The target is a flavin reductase like domain-containing protein.

Target sequence: MNDDAYRQKQMEAYPLNKLARLLEPGPLVLVTTGHQDNSNIMTMGFHMMVQHDPPLIAFVMGPWDFSHKALVETGTCVIAIPGADLMEKAVDIGNCSGAETDKFKRFNLDPLDAEIVGAPLIKQCLANIECRVVDTQLSEKYNLFVVEAVRAWVNRSRKEQRIFHHKGDGTFSLDGRTIDMKARMTKWKEITA

Starting binder sequence: SIEYMRRELKRLIELSKGNPILQEYLKKLLKNFEEAVEEGDDEALFIIDFVLEAVIHDMMWEN

Structure prediction before any mutation:
Amino acid sequence: MNDDAYRQKQMEAYPLNKLARLLEPGPLVLVTTGHQDNSNIMTMGFHMMVQHDPPLIAFVMGPWDFSHKALVETGTCVIAIPGADLMEKAVDIGNCSGAETDKFKRFNLDPLDAEIVGAPLIKQCLANIECRVVDTQLSEKYNLFVVEAVRAWVNRSRKEQRIFHHKGDGTFSLDGRTIDMKARMTKWKEITA
Amino acid sequence: SIEYMRRELKRLIELSKGNPILQEYLKKLLKNFEEAVEEGDDEALFIIDFVLEAVIHDMMWEN
Repeated sequence: MNDDAYRQKQMEAYPLNKLARLLEPGPLVLVTTGHQDNSNIMTMGFHMMVQHDPPLIAFVMGPWDFSHKALVETGTCVIAIPGADLMEKAVDIGNCSGAETDKFKRFNLDPLDAEIVGAPLIKQCLANIECRVVDTQLSEKYNLFVVEAVRAWVNRSRKEQRIFHHKGDGTFSLDGRTIDMKARMTKWKEITA
Repeated sequence: SIEYMRRELKRLIELSKGNPILQEYLKKLLKNFEEAVEEGDDEALFIIDFVLEAVIHDMMWEN
């Protein structure tokens, strides 16, 4: 099965006008850059939704990160959201450099061709967000990148659907169950139609 | 605060001695920070505050 067919069969296109819902909970993410044999995965816990429409995400990636060169050269990346079953791999990915290892092979993760960008999706992740860099002023001065989400995919067929959160100190929290409070959010009900 | 940011920038510069590329970046960021303080450039200080926190978190990873 080629990657286009796999995406259409196993993943669901996620609407960009709801993109913030994927990142607003504060998940640990994996960021892919590069293409094919020159790709990398890096671990990232500090990112911020900075605009809803078009959806813009901010993060820092500097030349001390192996992925930086590819991000600057291609202007694209994928932000992938691992489920809790990938927690140990996400830590291990962040503990080594892509300069020294092929992380897809080492951690038994499968790259999947993206629809729009050259960076690979991560097949095992719950969501994959294809992104383009849209600001060069902040990235040139501070290595602060603003990227636009241009395509998003979710995988609802995985058994583990809980995301996890780095608390900034090497400890992690795992999602609990979803609790529906729409009836109690009376003002918000009027604006979320 | 200004004093928090200065203290953290200096701390990170010391902690990054083994990573010359990162240490050079942090020294430049400190220089940009002190210029922003002297000039009263609140917009630059806001951006540097975000960048400082992002670097603190990124330094936990080798990547």

Every structure here is a computed model, and every binding outcome is a prediction rather than a measurement.

## Step 1: Leu22, Tyr25 and Glu53

Binder Leu22 and Tyr25 lie against target Trp64, Tyr25 also hydrogen-bonds to target Tyr142's backbone, and binder Glu53 meets target Phe46. Would mutating leucine 22 to lysine, tyrosine 25 to phenylalanine and glutamate 53 to glycine tighten the predicted hold?

Result: No, it is about as firm, so the starting design remains the running best. Lys22 and Phe25 still reach Trp64, while Gly53 only grazes Phe46. New contacts elsewhere may offset the lost hydrogen bond.

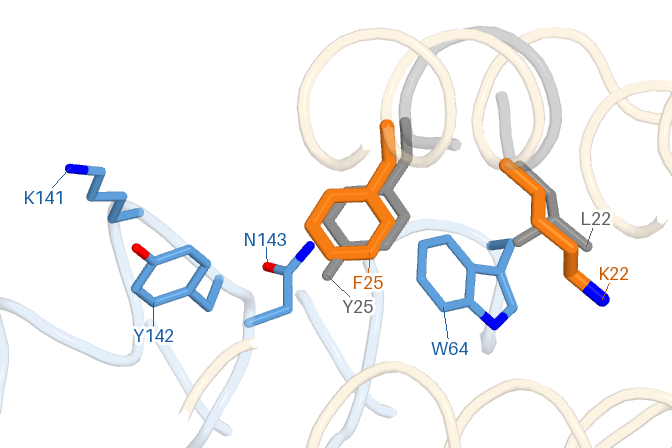
Tyrosine 25 to phenylalanine and leucine 22 to lysine near target Trp64 and Tyr142, with old side chains gray, new ones orange and target residues blue. The close-ups each come from a single predicted structure, whose polar contacts are dashed; the text goes by what most predictions agree on, which may be fewer bonds.

## Step 2: Leu22 and Met60

Binder Leu22 touches target Trp64, and binder Met60 touches target Gly168. What do leucine 22 to valine and methionine 60 to leucine do to the complex's predicted strength?

Result: They weaken it and are dropped. Val22 keeps its contact, but Leu60 scarcely reaches Gly168. Shorter, branched side chains may fit less well.

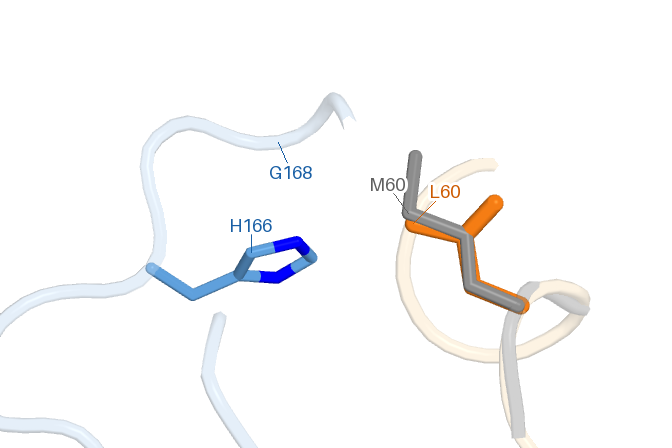
Methionine 60 to leucine beside target His166 and Gly168.

## Step 3: Asn63

The binder's last residue, Asn63, rests on target Met42 and hydrogen-bonds to the backbone of target Thr43, Gly94 and Cys96. Is asparagine 63 to aspartate a predicted gain, loss or neutral change?

Result: A gain, and it becomes the running best. Asp63 forms a salt bridge with target Lys103 and hydrogen bonds with target Asn40, Phe66, Ser67, Ser97 and Gly98. This network probably outweighs repulsion from target Asp65. Binder Trp61 also gains contact with target His166 and Phe172.

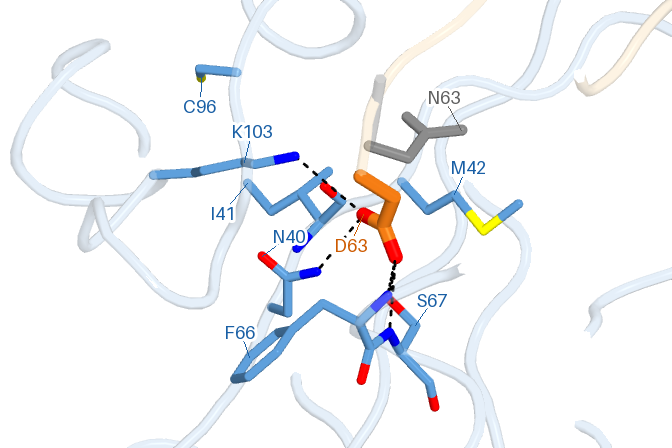
Asparagine 63 to aspartate among target Asn40, Met42, Ser67 and Lys103.

## Step 4: Leu22 and Phe50

Binder Leu22 meets target Trp64, while binder Phe50 covers target Phe46, Met48, Ala58 and Leu144. With leucine 22 to isoleucine and phenylalanine 50 to glutamine, is binding predicted to be better or worse than the running best?

Result: Worse, so neither is kept. Ile22 still meets Trp64, but Gln50 makes no lasting contact. Uncovering that hydrophobic patch may contribute, though the mutations are not separated.

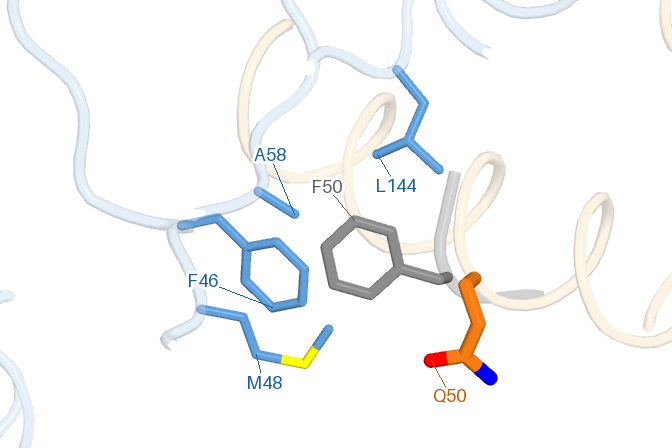
Phenylalanine 50 to glutamine beside target Phe46, Met48, Ala58 and Leu144.

## Step 5: Tyr25, Asn32 and Glu62

Binder Tyr25 contacts target Trp64 and Tyr142, binder Asn32 brushes target Lys141 and Tyr142, and binder Glu62 follows target Gly94 to Ser97. Are tyrosine 25 to histidine, asparagine 32 to tyrosine and glutamate 62 to glutamine worth pursuing?

Result: Yes, predicted binding improves, and all three join the running best. His25 hydrogen-bonds to target Asn143, Tyr32 settles against Lys141 and Tyr142, and Gln62 keeps the backbone bond to Gly94. The larger ring at 32 plausibly helps, but the credit cannot be divided.

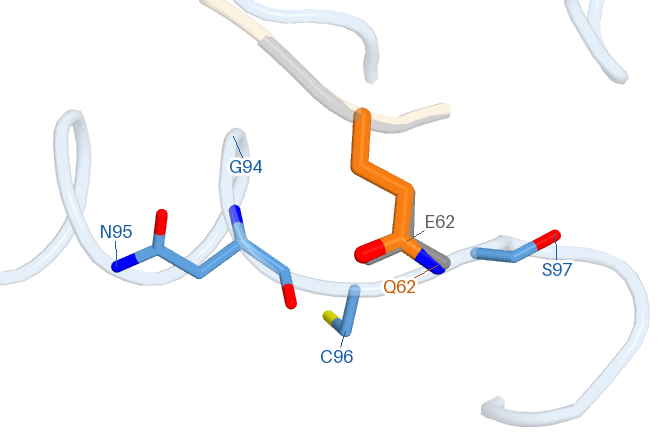
Glutamate 62 to glutamine along target Gly94 to Ser97.

## Step 6: Leu29, Asp58 and Asp63

Binder Leu29 touches target Tyr142, binder Asp58 hydrogen-bonds to target Trp64, and binder Asp63 pairs with target Lys103. Would leucine 29 to valine, aspartate 58 to phenylalanine and aspartate 63 to asparagine give a firmer modelled grip?

Result: No, a far weaker one, and all are dropped. The model cannot place this binder reliably. Since the starting design binds in the model with Asn63, the other mutations probably contribute.

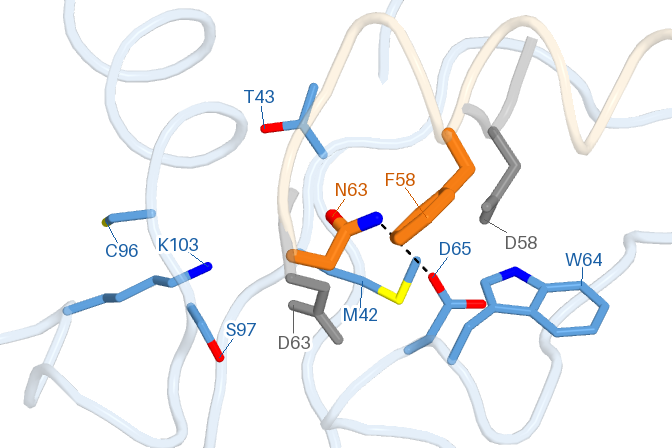
Aspartate 63 to asparagine and aspartate 58 to phenylalanine near target Trp64, Asp65 and Lys103.

## Step 7: Ile21, Phe50 and Gln62

Binder Ile21 touches target Pro63 and Trp64, binder Phe50 covers the patch around target Met48, and binder Gln62 bonds to target Gly94. How do isoleucine 21 to methionine, phenylalanine 50 to tyrosine and glutamine 62 to serine affect predicted strength?

Result: Not notably, and the running best stands. Most contacts survive, and the bond from position 62 uses backbone atoms, which serine supplies too.

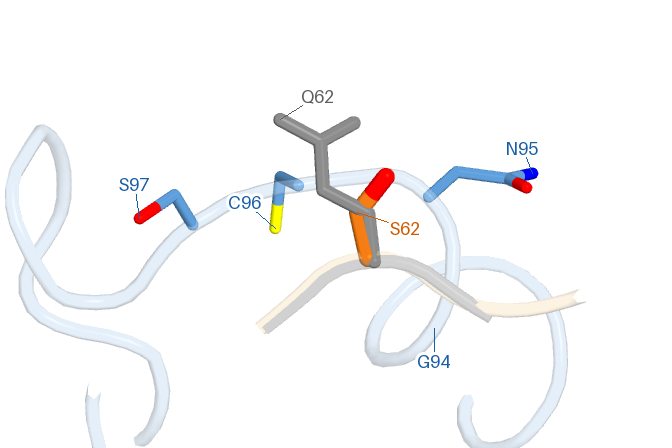
Glutamine 62 to serine along target Gly94 to Ser97.

## Step 8: Asp63

Binder Asp63 bonds to target Asn40, Ser67 and Lys103. Does aspartate 63 to glutamine count as a computed gain, loss or neutral change?

Result: A loss, so aspartate stays. Gln63 bonds to the backbone of target Thr43 and Phe66 but loses all those named partners. It is probably hampered by both extra length and missing charge.

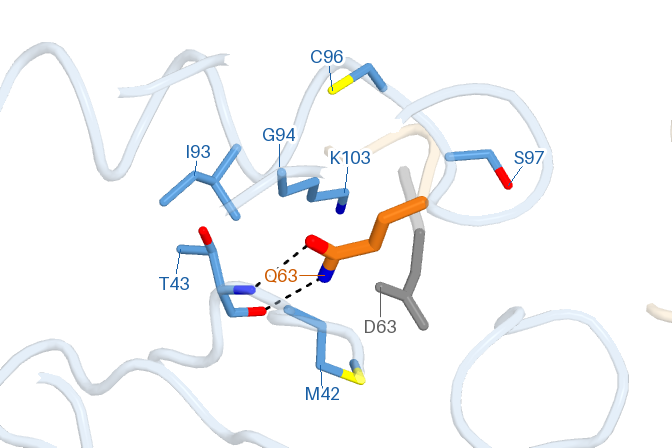
Aspartate 63 to glutamine near target Met42, Thr43 and Lys103.

## Step 9: Leu22 and Gln62

Binder Leu22 leans on target Trp64, and binder Gln62 on target Asn95 and Cys96. Would leucine 22 to alanine with glutamine 62 to glutamate bind better or worse in the model?

Result: Worse, and both are dropped. Their contacts persist, and Glu62 adds target Ser97, so the contacts leave the decline unexplained.

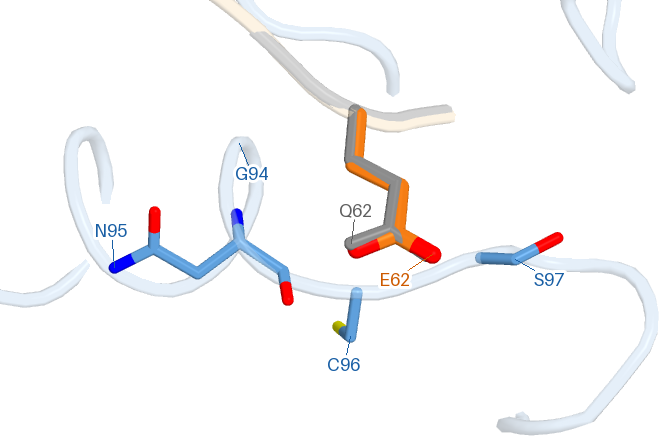
Glutamine 62 to glutamate along target Gly94 to Ser97.

## Step 10: Met60

Binder Met60 lies against target Gly168. Is methionine 60 to glutamine worth pursuing?

Result: Not for binding, which is predicted to be unchanged, so methionine stays. Gln60 hydrogen-bonds to the Gly168 backbone, apparently an even trade for the nonpolar contact.

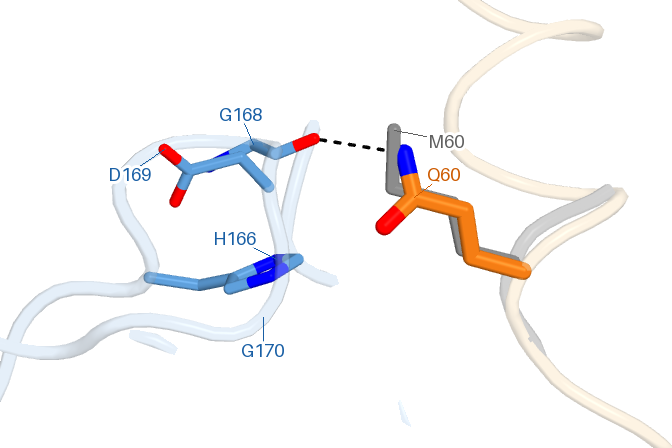
Methionine 60 to glutamine beside target His166 and Gly168.

## Step 11: Asp42

Binder Asp42 has no lasting target contact. Would aspartate 42 to glutamate firm up the predicted hold?

Result: No, it is about the same, and the mutation is dropped. Glu42 keeps the charge and likewise stays off the interface.

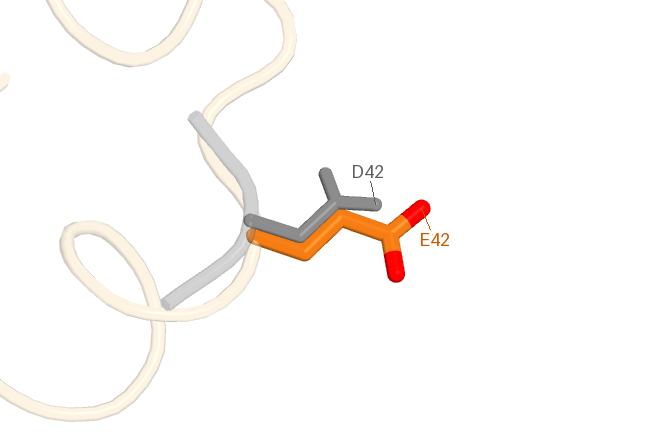
Aspartate 42 to glutamate, with no target residue close enough to draw.

## Step 12: Ile21 and Val55

Binder Ile21 touches target Pro63 and Trp64, while binder Val55 skims target Val60 and Trp64. What do isoleucine 21 to glutamate and valine 55 to threonine do to modelled binding?

Result: They strengthen it, giving a new running best. Glu21 keeps both contacts, and Thr55 only grazes Val60. Binder Asp58 now also presses against Trp64, and binder His25 against target Asn143, so a subtle repositioning may be responsible.

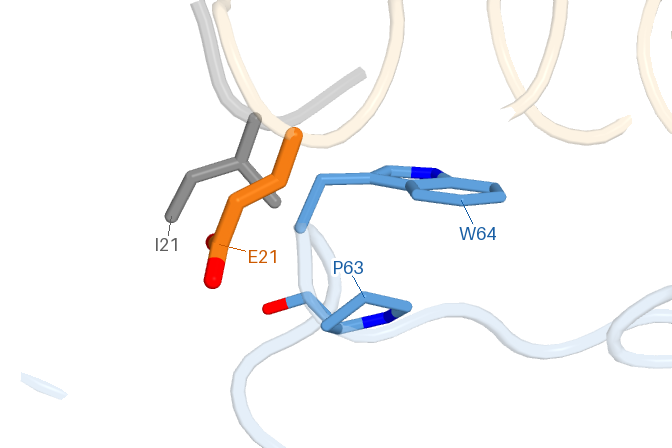
Isoleucine 21 to glutamate beside target Pro63 and Trp64.

## Step 13: Glu53

Binder Glu53, in the third helix, touches target Phe46. Is glutamate 53 to proline a predicted gain, loss or neutral change?

Result: A large loss, so glutamate stays. Pro53 still touches Phe46, but binder Phe50 loses target Ala58 and binder Val51 loses target Val60. Proline lacks a backbone hydrogen-bond donor and probably distorts the helix.

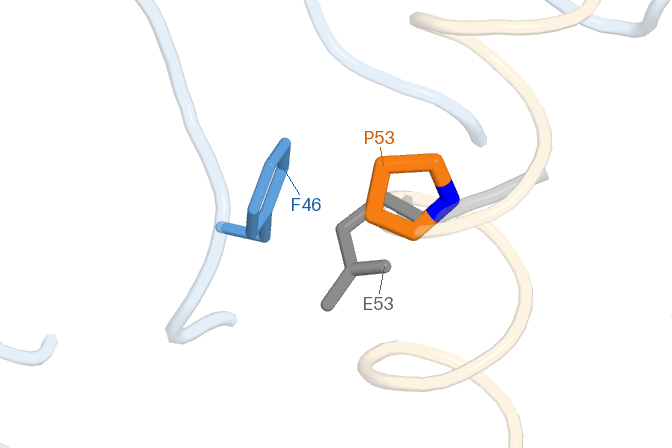
Glutamate 53 to proline beside target Phe46.

## Step 14: Leu22, Gln62 and Asp63

Binder Leu22, Gln62 and Asp63 contact target Trp64, Cys96 and Lys103 respectively. Are leucine 22 to isoleucine, glutamine 62 to lysine and aspartate 63 to glutamate expected to bind better or worse than the running best?

Result: Far worse, and none is kept. Ile22 retains Trp64, Lys62 loses Cys96, and Glu63 loses the salt bridge and much of aspartate's network. The disturbed binder tail is a likely cause.

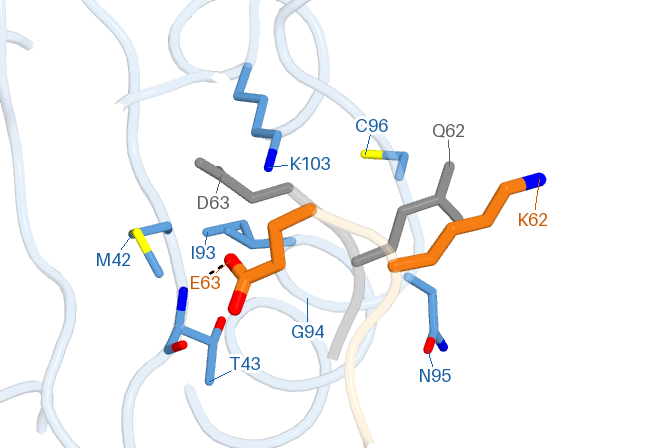
Aspartate 63 to glutamate and glutamine 62 to lysine near target Thr43, Cys96 and Lys103.

## Step 15: Phe50

Binder Phe50 covers target Phe46, Met48, Ala58 and Leu144. Is phenylalanine 50 to arginine worth pursuing?

Result: Not for binding, as the prediction hardly moves, and phenylalanine stays. Arg50 retains only Met48. The contacts do not explain this tolerance, which cautions against blaming step 4 on the lost ring alone.

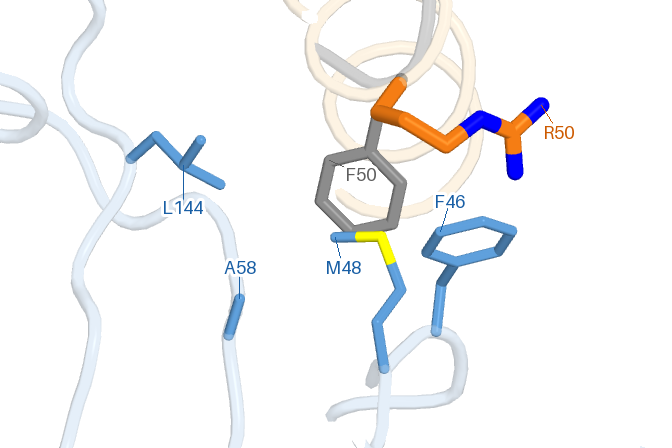
Phenylalanine 50 to arginine beside target Phe46, Met48, Ala58 and Leu144.

## Step 16: Asn19

Binder Asn19, in a loop, just brushes target Trp64. Would asparagine 19 to leucine make the predicted hold firmer?

Result: No, about as firm as before, so it is dropped. Leu19 makes no stable contact, suggesting a peripheral position.

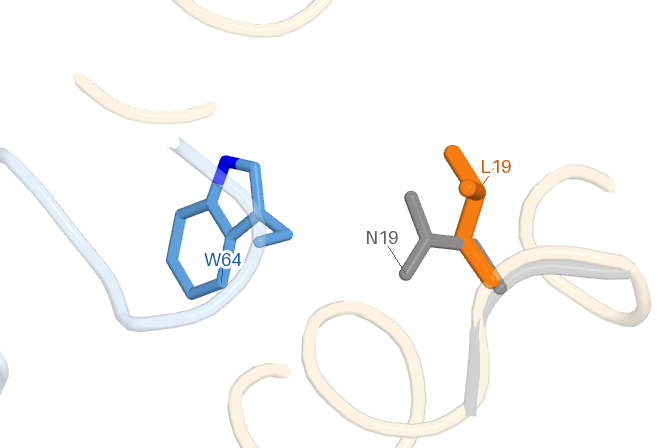
Asparagine 19 to leucine near target Trp64.

## Step 17: Met60, Gln62 and Asp63

Binder Met60, Gln62 and Asp63 engage target Gly168, Gly94 and Lys103 respectively. What do methionine 60 to arginine, glutamine 62 to asparagine and aspartate 63 to serine do to computed strength?

Result: They weaken it greatly and are discarded. Arg60 and Asn62 keep their contacts, but Ser63 loses the salt bridge and the bonds to target Ser67. Those losses probably matter, though arginine's charge could too.

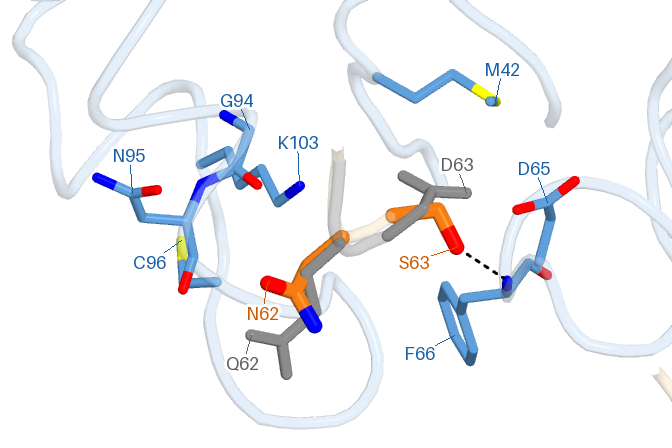
Aspartate 63 to serine and glutamine 62 to asparagine near target Phe66, Gly94 and Lys103.

## Step 18: Asn19 and Asp63

Binder Asn19 skims target Trp64, and binder Asp63 bonds to target Asn40, Ser67 and Lys103. Are asparagine 19 to tyrosine and aspartate 63 to glutamate a predicted gain, loss or neutral change?

Result: A loss, so the running best stands. Tyr19 stays off the target. Glu63 keeps the salt bridge but loses Asn40 and Ser67, suggesting that charge without aspartate's short reach is insufficient.

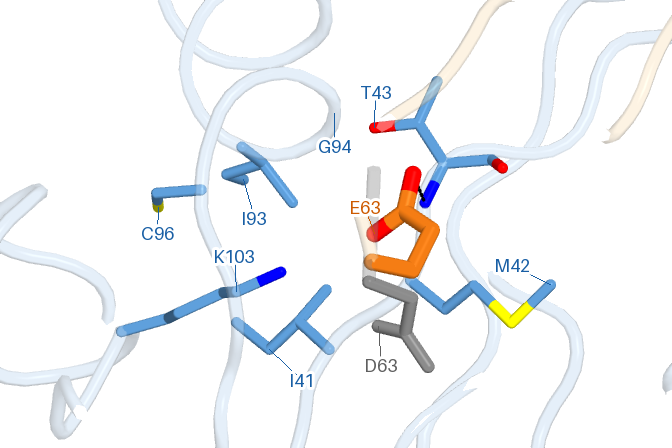
Aspartate 63 to glutamate near target Met42, Thr43 and Lys103.

## What the predictions favor

The overall best comes from step 12 and carries the mutations of steps 3, 5 and 12. It is predicted to bind far better than the starting design, with a confidently modelled interface.

Final binder sequence: SIEYMRRELKRLIELSKGNPELQEHLKKLLKYFEEAVEEGDDEALFIIDFVLEATIHDMMWQD

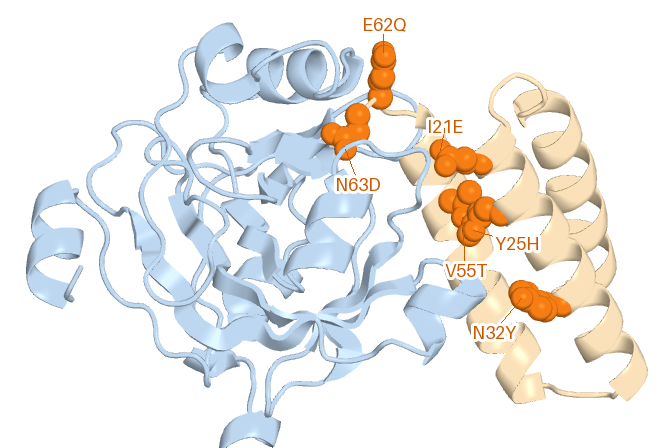
The final complex, with the target pale blue, the binder pale orange and side chains that differ from the start as orange spheres.

The predictions most clearly favor a short, acidic side chain at binder position 63, where aspartate reaches target Lys103, Asn40 and Ser67. Beside it, binder Gln62 holds target Gly94 through its backbone, and binder Trp61 spreads a large ring across target Val91, His166 and Phe172.

Along the helices, the favored design sets binder Phe50, Val51 and Ala54 against the hydrophobic surface of target Phe46, Val60 and Leu144, although position 50 tolerates arginine. Binder Leu29, Tyr32, Ile47 and Ile48 gather around target Tyr142. Binder Glu21, Leu22, His25 and Asp58 surround target Trp64, with Asp58 hydrogen-bonding to it and His25 to target Asn143.

The predictions argue against proline at binder position 53 and against replacing Asp63. Variants with valine, isoleucine or alanine at 22 also fare worse, though always alongside other mutations.